Student: A lone tryptophan marks the binding site of this target, a DUF2267 domain-containing protein from Hyphomicrobiales.

The target sequence is: MAQLRMFAEEAPPPPAATVDPERVRRKLAAFLAEVRESGAQGLSLERRRLIETVVPQMTRWLPKDEAERTRKAFSEALAA

The starting minibinder is: SPEFEDARATFLYLAEQLKDHPEYNDLVRRARRQLAKVGEDPDDPALTHRLNVLLYQLREKVIDVADAEAANQ

A model of the two together, with the target as the first chain:
Amino acid sequence: MAQLRMFAEEAPPPPAATVDPERVRRKLAAFLAEVRESGAQGLSLERRRLIETVVPQMTRWLPKDEAERTRKAFSEALAA
Amino acid sequence: SPEFEDARATFLYLAEQLKDHPEYNDLVRRARRQLAKVGEDPDDPALTHRLNVLLYQLREKVIDVADAEAANQ
């Protein structure tokens, strides 16, 4: 109740409420390059877990076709 | 719903990665509360959007922590 009333009464602070898709793209590109360079076998278990967990959620901030292409690129890189 | 369960699983993973970083306790607490609100009213898109922004912020901190650890090795 109080949170909805607060948002309804004032404009939300713009910088805290936004996601920059270009920053998302840059981080995804860095992860993909890392996977391609190391191969799946060259990643620590912890690093691979991080990438496999965060990549699908990060792609939700991209247009659907780009998100699908990106997830496919990761799947191929991790299988290589 | 599969989308809510995926968000919940993502939150649990991100919170675990930050357990030794008390400087992020407030962000984790805010995300946990927002997850609970979405679970109670999953058809409110403003609640879901707020959760996704908080999960994005958590993700950025987890990646920062993981990158700093990799650079230290």

What meets that tryptophan?

Tutor: Target W61 touches H49, N52 and Y56 on the binder's third helix, which forms most of the interface with help from the first. All structures and binding effects here are predicted by computation, not measured in a laboratory.

Student: The first trial is E60->Q in helix 3, where the glutamate forms salt bridges with target R23 and K27. What happens?

Tutor: It is predicted to diminish binding sharply, leaving no reliable pose. Glutamine is similar in size but neutral, so the charge probably matters.

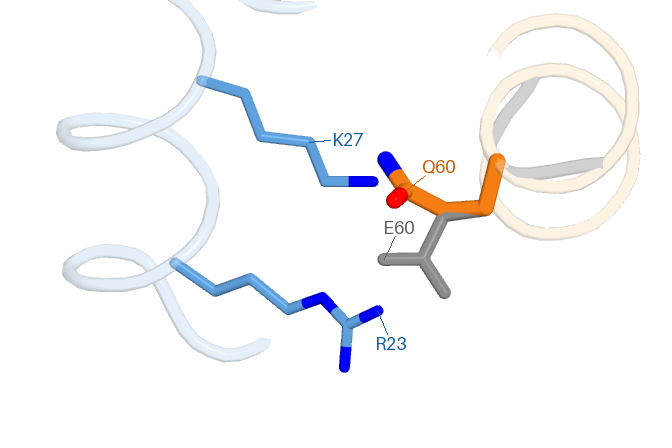
E60->Q overlaid on the parent pose, with the old side chain gray, the new one orange, and target R23 and K27 blue. Throughout, dashed lines are the polar contacts of just the one model drawn; the text goes by what most predictions agree on, which may be fewer bonds.

Student: What about L47->A + E60->M? That replaces the same glutamate and a helix 3 leucine without steady target contact.

Tutor: The pair is predicted to diminish binding greatly, and the binder's placement becomes uncertain. Losing the acid could explain it, though the edits aren't separated.

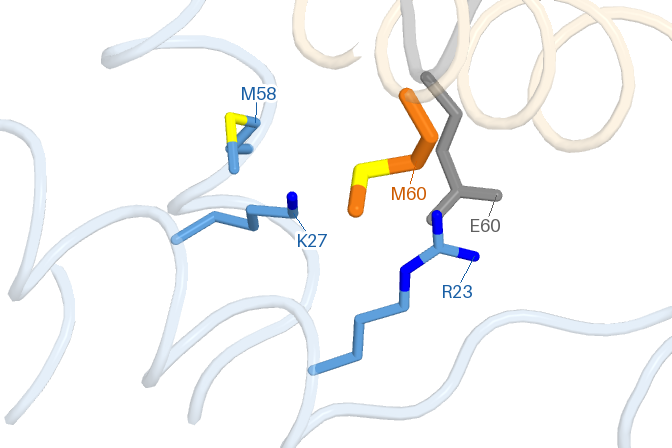
E60->M with target R23, K27 and M58.

Student: Farther along helix 3, D67 pairs with target R47. What does D67->A do?

Tutor: It is predicted to diminish binding severely, with no dependable complex. Alanine cannot form that salt bridge, which may anchor this end of the helix.

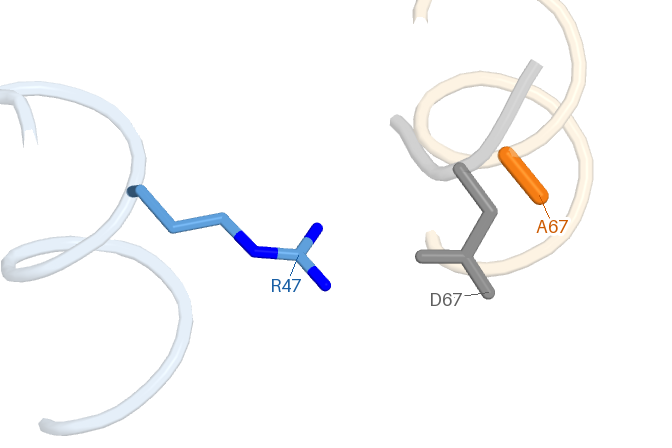
D67->A overlaid on the parent pose, with target R47.

Student: And A66->R next door, where alanine only grazes target R47 and L50?

Tutor: This is predicted to diminish binding. The arginine rests against target L50 and binder R59 reaches target M58, but binder Q57 loses its hydrogen bond to the target's A16 backbone. Positive charge near target R47 may be unfavorable.

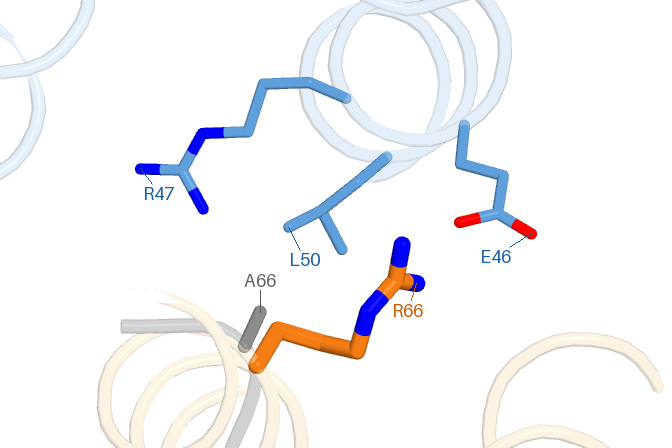
A66->R with target E46, R47 and L50.

Student: Next is Y13->W + Y56->L. In helix 1, Y13 touches target L50 and T53 and hydrogen-bonds to the L50 backbone. Binder Y56 lies against target V19 and W61.

Tutor: Together they are predicted to diminish binding sharply, and no clear pose emerges. Either replacement might fit poorly where tyrosine sat.

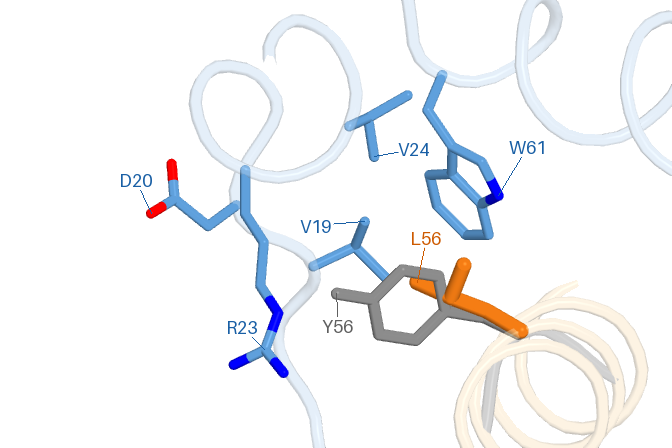
Y56->L overlaid on the parent pose, with target V19, D20, R23, V24 and W61.

Student: What if only the tyrosine beside target L50 and T53 changes, with Y13->I?

Tutor: That is predicted to diminish binding greatly, again without a reliable pose. Short, branched isoleucine probably cannot match the ring's reach, and it has no hydroxyl.

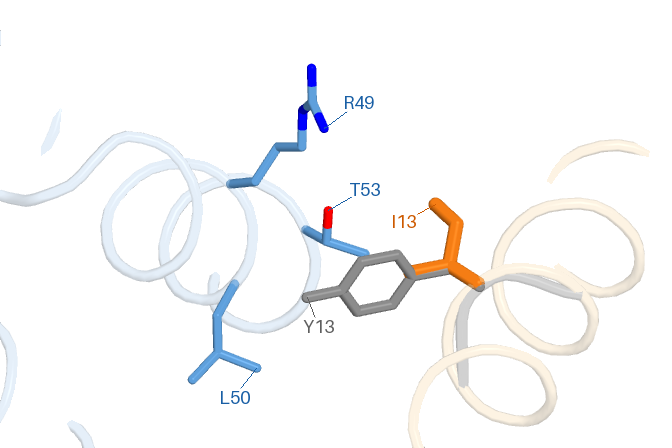
Y13->I overlaid on the parent pose, with target R49, L50 and T53.

Student: How does L47->F fare, given that this leucine has no lasting target contact?

Tutor: Predicted binding is essentially unchanged. The pose shifts and binder Q57 loses its bond to target A16, but phenylalanine finds no steady partner either. The starting design remains the parent sequence.

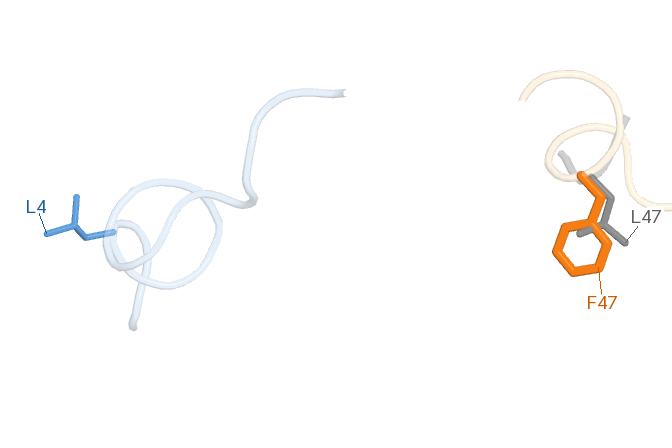
L47->F with target L4.

Student: In helix 3, I63 leans on target F31. What comes of I63->V?

Tutor: It is predicted to boost binding and enters the parent sequence. Valine touches target F31 and L50, binder D67 gains a salt bridge to target K27, and binder R59 trades target Q57 for M58. Hydrogen bonds from binder D6 to target Q57 and binder Q57 to target A16 disappear. The smaller side chain may let the helix settle better.

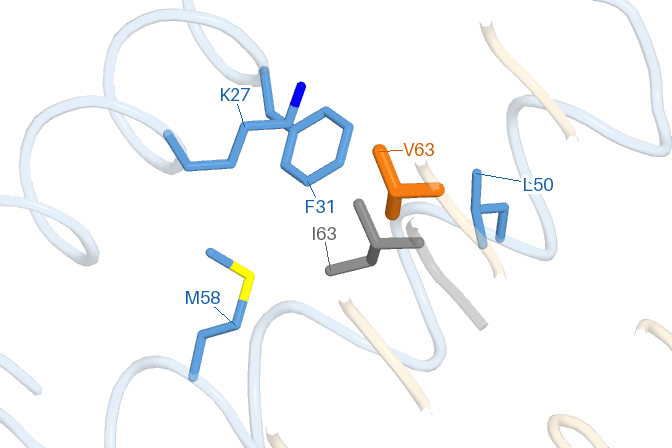
I63->V with target K27, F31, L50 and M58.

Student: Then A7->V + N52->F? In helix 1, A7 brushes target Q57, while binder N52 touches target W61.

Tutor: The combination is predicted to boost binding, and both edits are kept. Binder V7 has no steady contact, whereas F52 lies against target R60 and W61. A ring plausibly suits those flat side chains, though neither edit is tested alone.

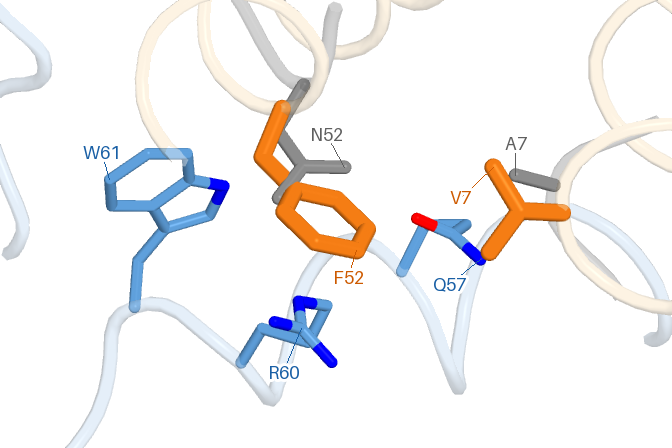
A7->V + N52->F with target Q57, R60 and W61.

Student: What about D6->E + V63->I? In helix 1, D6 now lacks a steady partner, and binder V63 touches target K27 and F31.

Tutor: These are predicted to diminish binding strongly. Binder E6 stays unengaged, I63 touches target F31 and M58, and binder D67 loses its bridge to target K27. This fits the earlier preference for valine, although D6->E may contribute.

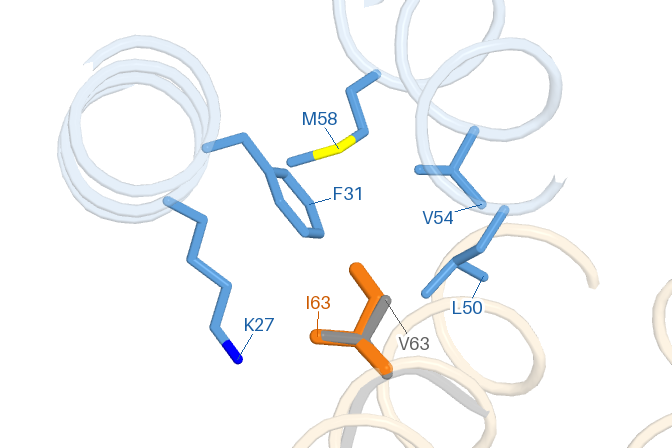
V63->I with target K27, F31, L50, V54 and M58.

Student: Now take Y13->E + D67->W. The tyrosine contacts target R49, L50 and T53, and the aspartate bridges to target K27 and R47.

Tutor: This trial is predicted to diminish binding severely, with no trustworthy placement. Both positions were sensitive individually, so losing the ring and losing the salt bridges probably both hurt.

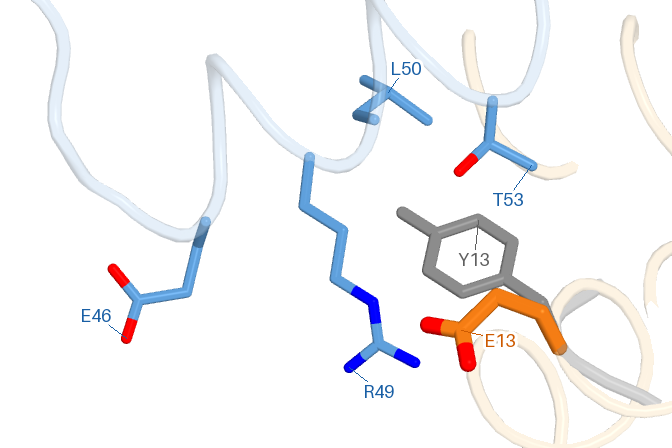
Y13->E overlaid on the parent pose, with target E46, R49, L50 and T53.

Student: And F52->V, replacing the ring against target R60 and W61?

Tutor: It is predicted to diminish binding greatly, and the pose becomes uncertain. Valine is presumably too short to cover those residues, so hydrophobicity alone seems insufficient.

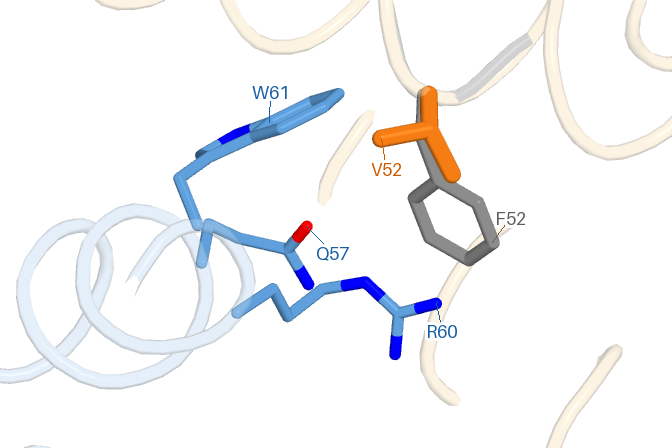
F52->V overlaid on the parent pose, with target Q57, R60 and W61.

Student: Binder Y56 now touches target V19, V24 and W61. What does Y56->F do?

Tutor: Removing the hydroxyl is predicted to diminish binding. Phenylalanine keeps the same partners, so the contacts don't explain the drop.

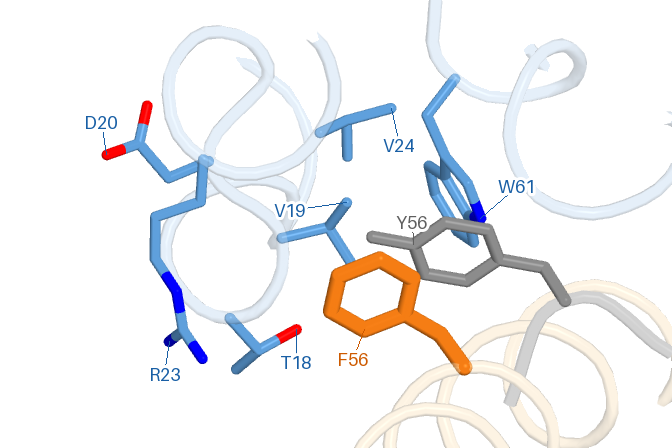
Y56->F with target T18, V19, D20, R23, V24 and W61.

Student: How about R59->I in helix 3, where arginine rests on target V54 and M58?

Tutor: That edit is predicted to boost binding and joins the parent sequence. Isoleucine keeps both partners, probably suiting their nonpolar surface better than a charged residue does. As the pose shifts, binder H49 hydrogen-bonds to the target's A17 backbone, binder V53 meets target W61, and binder L55 meets target Q57. Binder Y56 and D67 lose target W61 and K27, respectively.

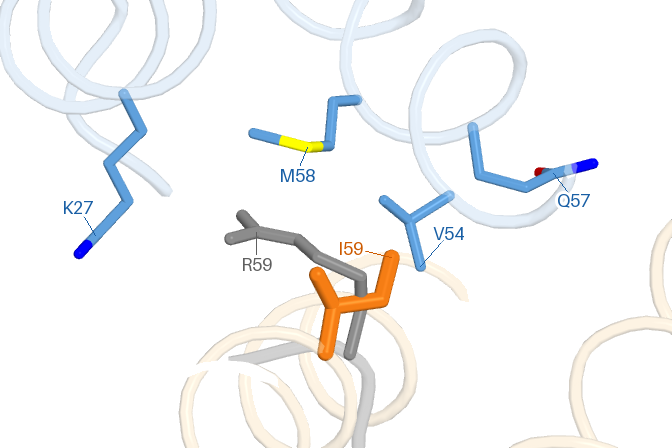
R59->I with target K27, V54, Q57 and M58.

Student: Next comes Y13->F + N25->D. The tyrosine still touches target R49, L50 and T53 and bonds to the L50 backbone. In helix 2, N25 has no steady target contact.

Tutor: The pair is predicted to diminish binding sharply, with no convincing pose. The missing hydroxyl, the added charge or both could be responsible.

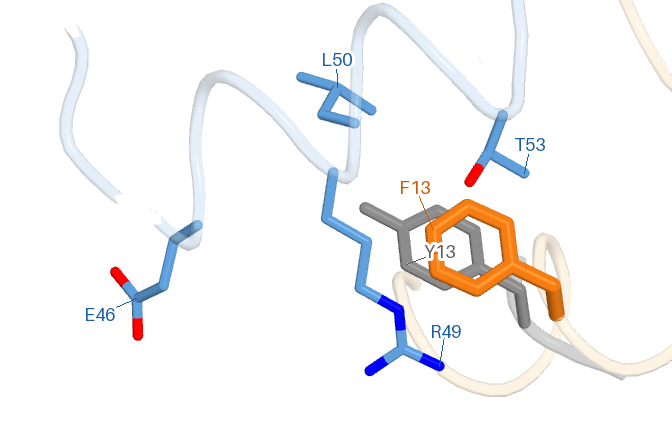
Y13->F overlaid on the parent pose, with target E46, R49, L50 and T53.

Student: What of Y56->W, with that tyrosine now against target V19, V24 and M58?

Tutor: Binding is predicted to stay about level, so the parent sequence stands. Tryptophan keeps those partners, suggesting room for a larger ring, though binder H49 loses its bond to target A17 and binder V53 leaves target T18.

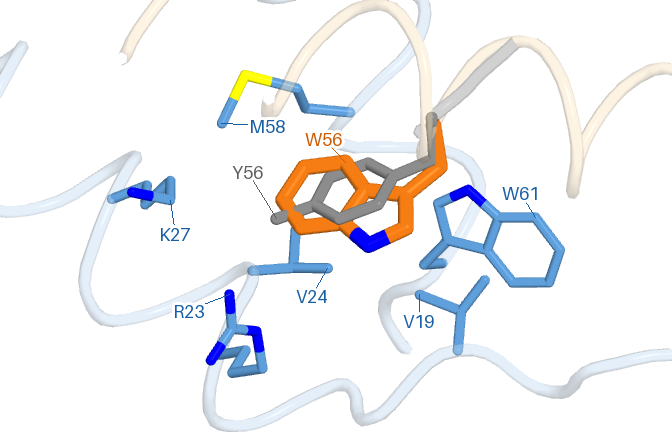
Y56->W with target V19, R23, V24, K27, M58 and W61.

Student: And Y13->F + F52->L? These replace the tyrosine bonded to target L50 and the ring on target R60 and W61.

Tutor: Predicted binding holds roughly steady, and neither edit is kept. Binder F13 still touches target R49, L50 and T53, and binder L52 covers target R60 and W61. The hydroxyl thus seems dispensable here, which cautions against blaming Y13->F alone for the earlier loss.

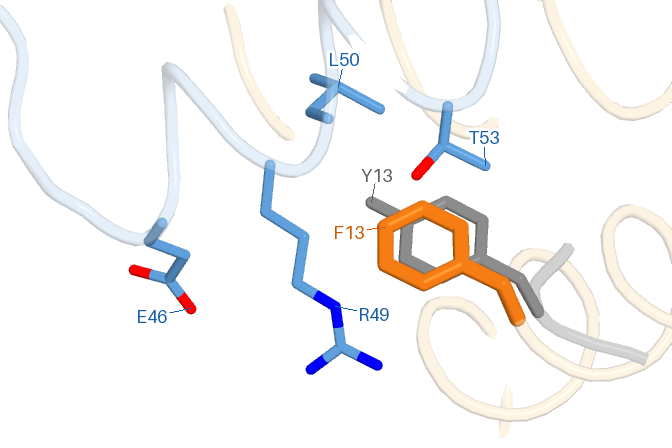
Y13->F with target E46, R49, L50 and T53.

Student: What happens with Y56->R, at the ring touching target V19, V24 and M58?

Tutor: It is predicted to diminish binding greatly. In a shifted pose, arginine touches target W61 instead. Binder I59 gains target Q57 and binder D64 bridges to target K27, but binder H49 loses its bond to target A17, and binder V53 leaves target T18 and W61. A flexible, charged chain probably suits the nonpolar patch poorly.

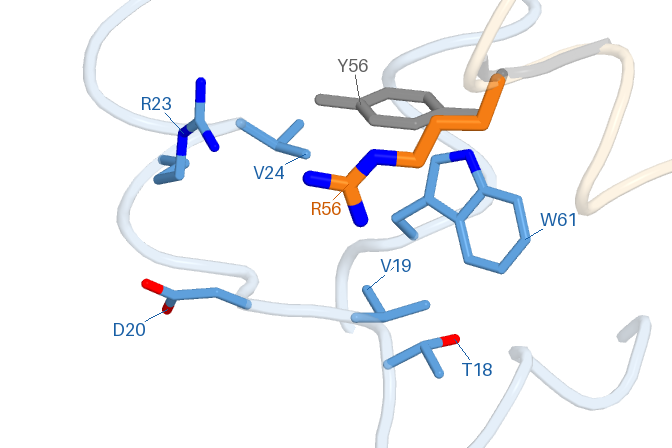
Y56->R with the parent binder overlaid on the new pose, and target T18, V19, D20, R23, V24 and W61.

Student: Which design comes out best overall?

Tutor: The one carrying A7->V + N52->F + R59->I + I63->V, which together are predicted to boost binding greatly over the start, with a confidently modelled interface.

Its sequence is: SPEFEDVRATFLYLAEQLKDHPEYNDLVRRARRQLAKVGEDPDDPALTHRLFVLLYQLIEKVVDVADAEAANQ

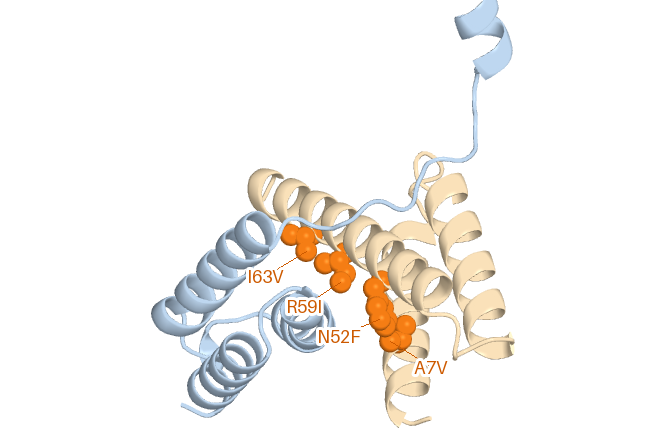
The final complex, with the target pale blue, the binder pale orange and side chains that differ from the start as orange spheres.

Student: So what does this target want from a binder?

Tutor: The predictions favor a nonpolar face on helix 3. That means phenylalanine, or perhaps leucine, at 52 against target R60 and W61, and tyrosine or tryptophan at 56 against target V19, V24 and M58. It continues with isoleucine at 59 on target V54 and M58, and a compact valine at 63 on target F31.

They also favor acids at binder 60 and 67, pairing with target R23 and R47. On helix 1, position 13 needs a ring over target R49, L50 and T53, with tyrosine the safest choice. They argue against neutralizing either acid, placing arginine at binder 56 or 66, and using short, branched side chains at binder 13 or 52.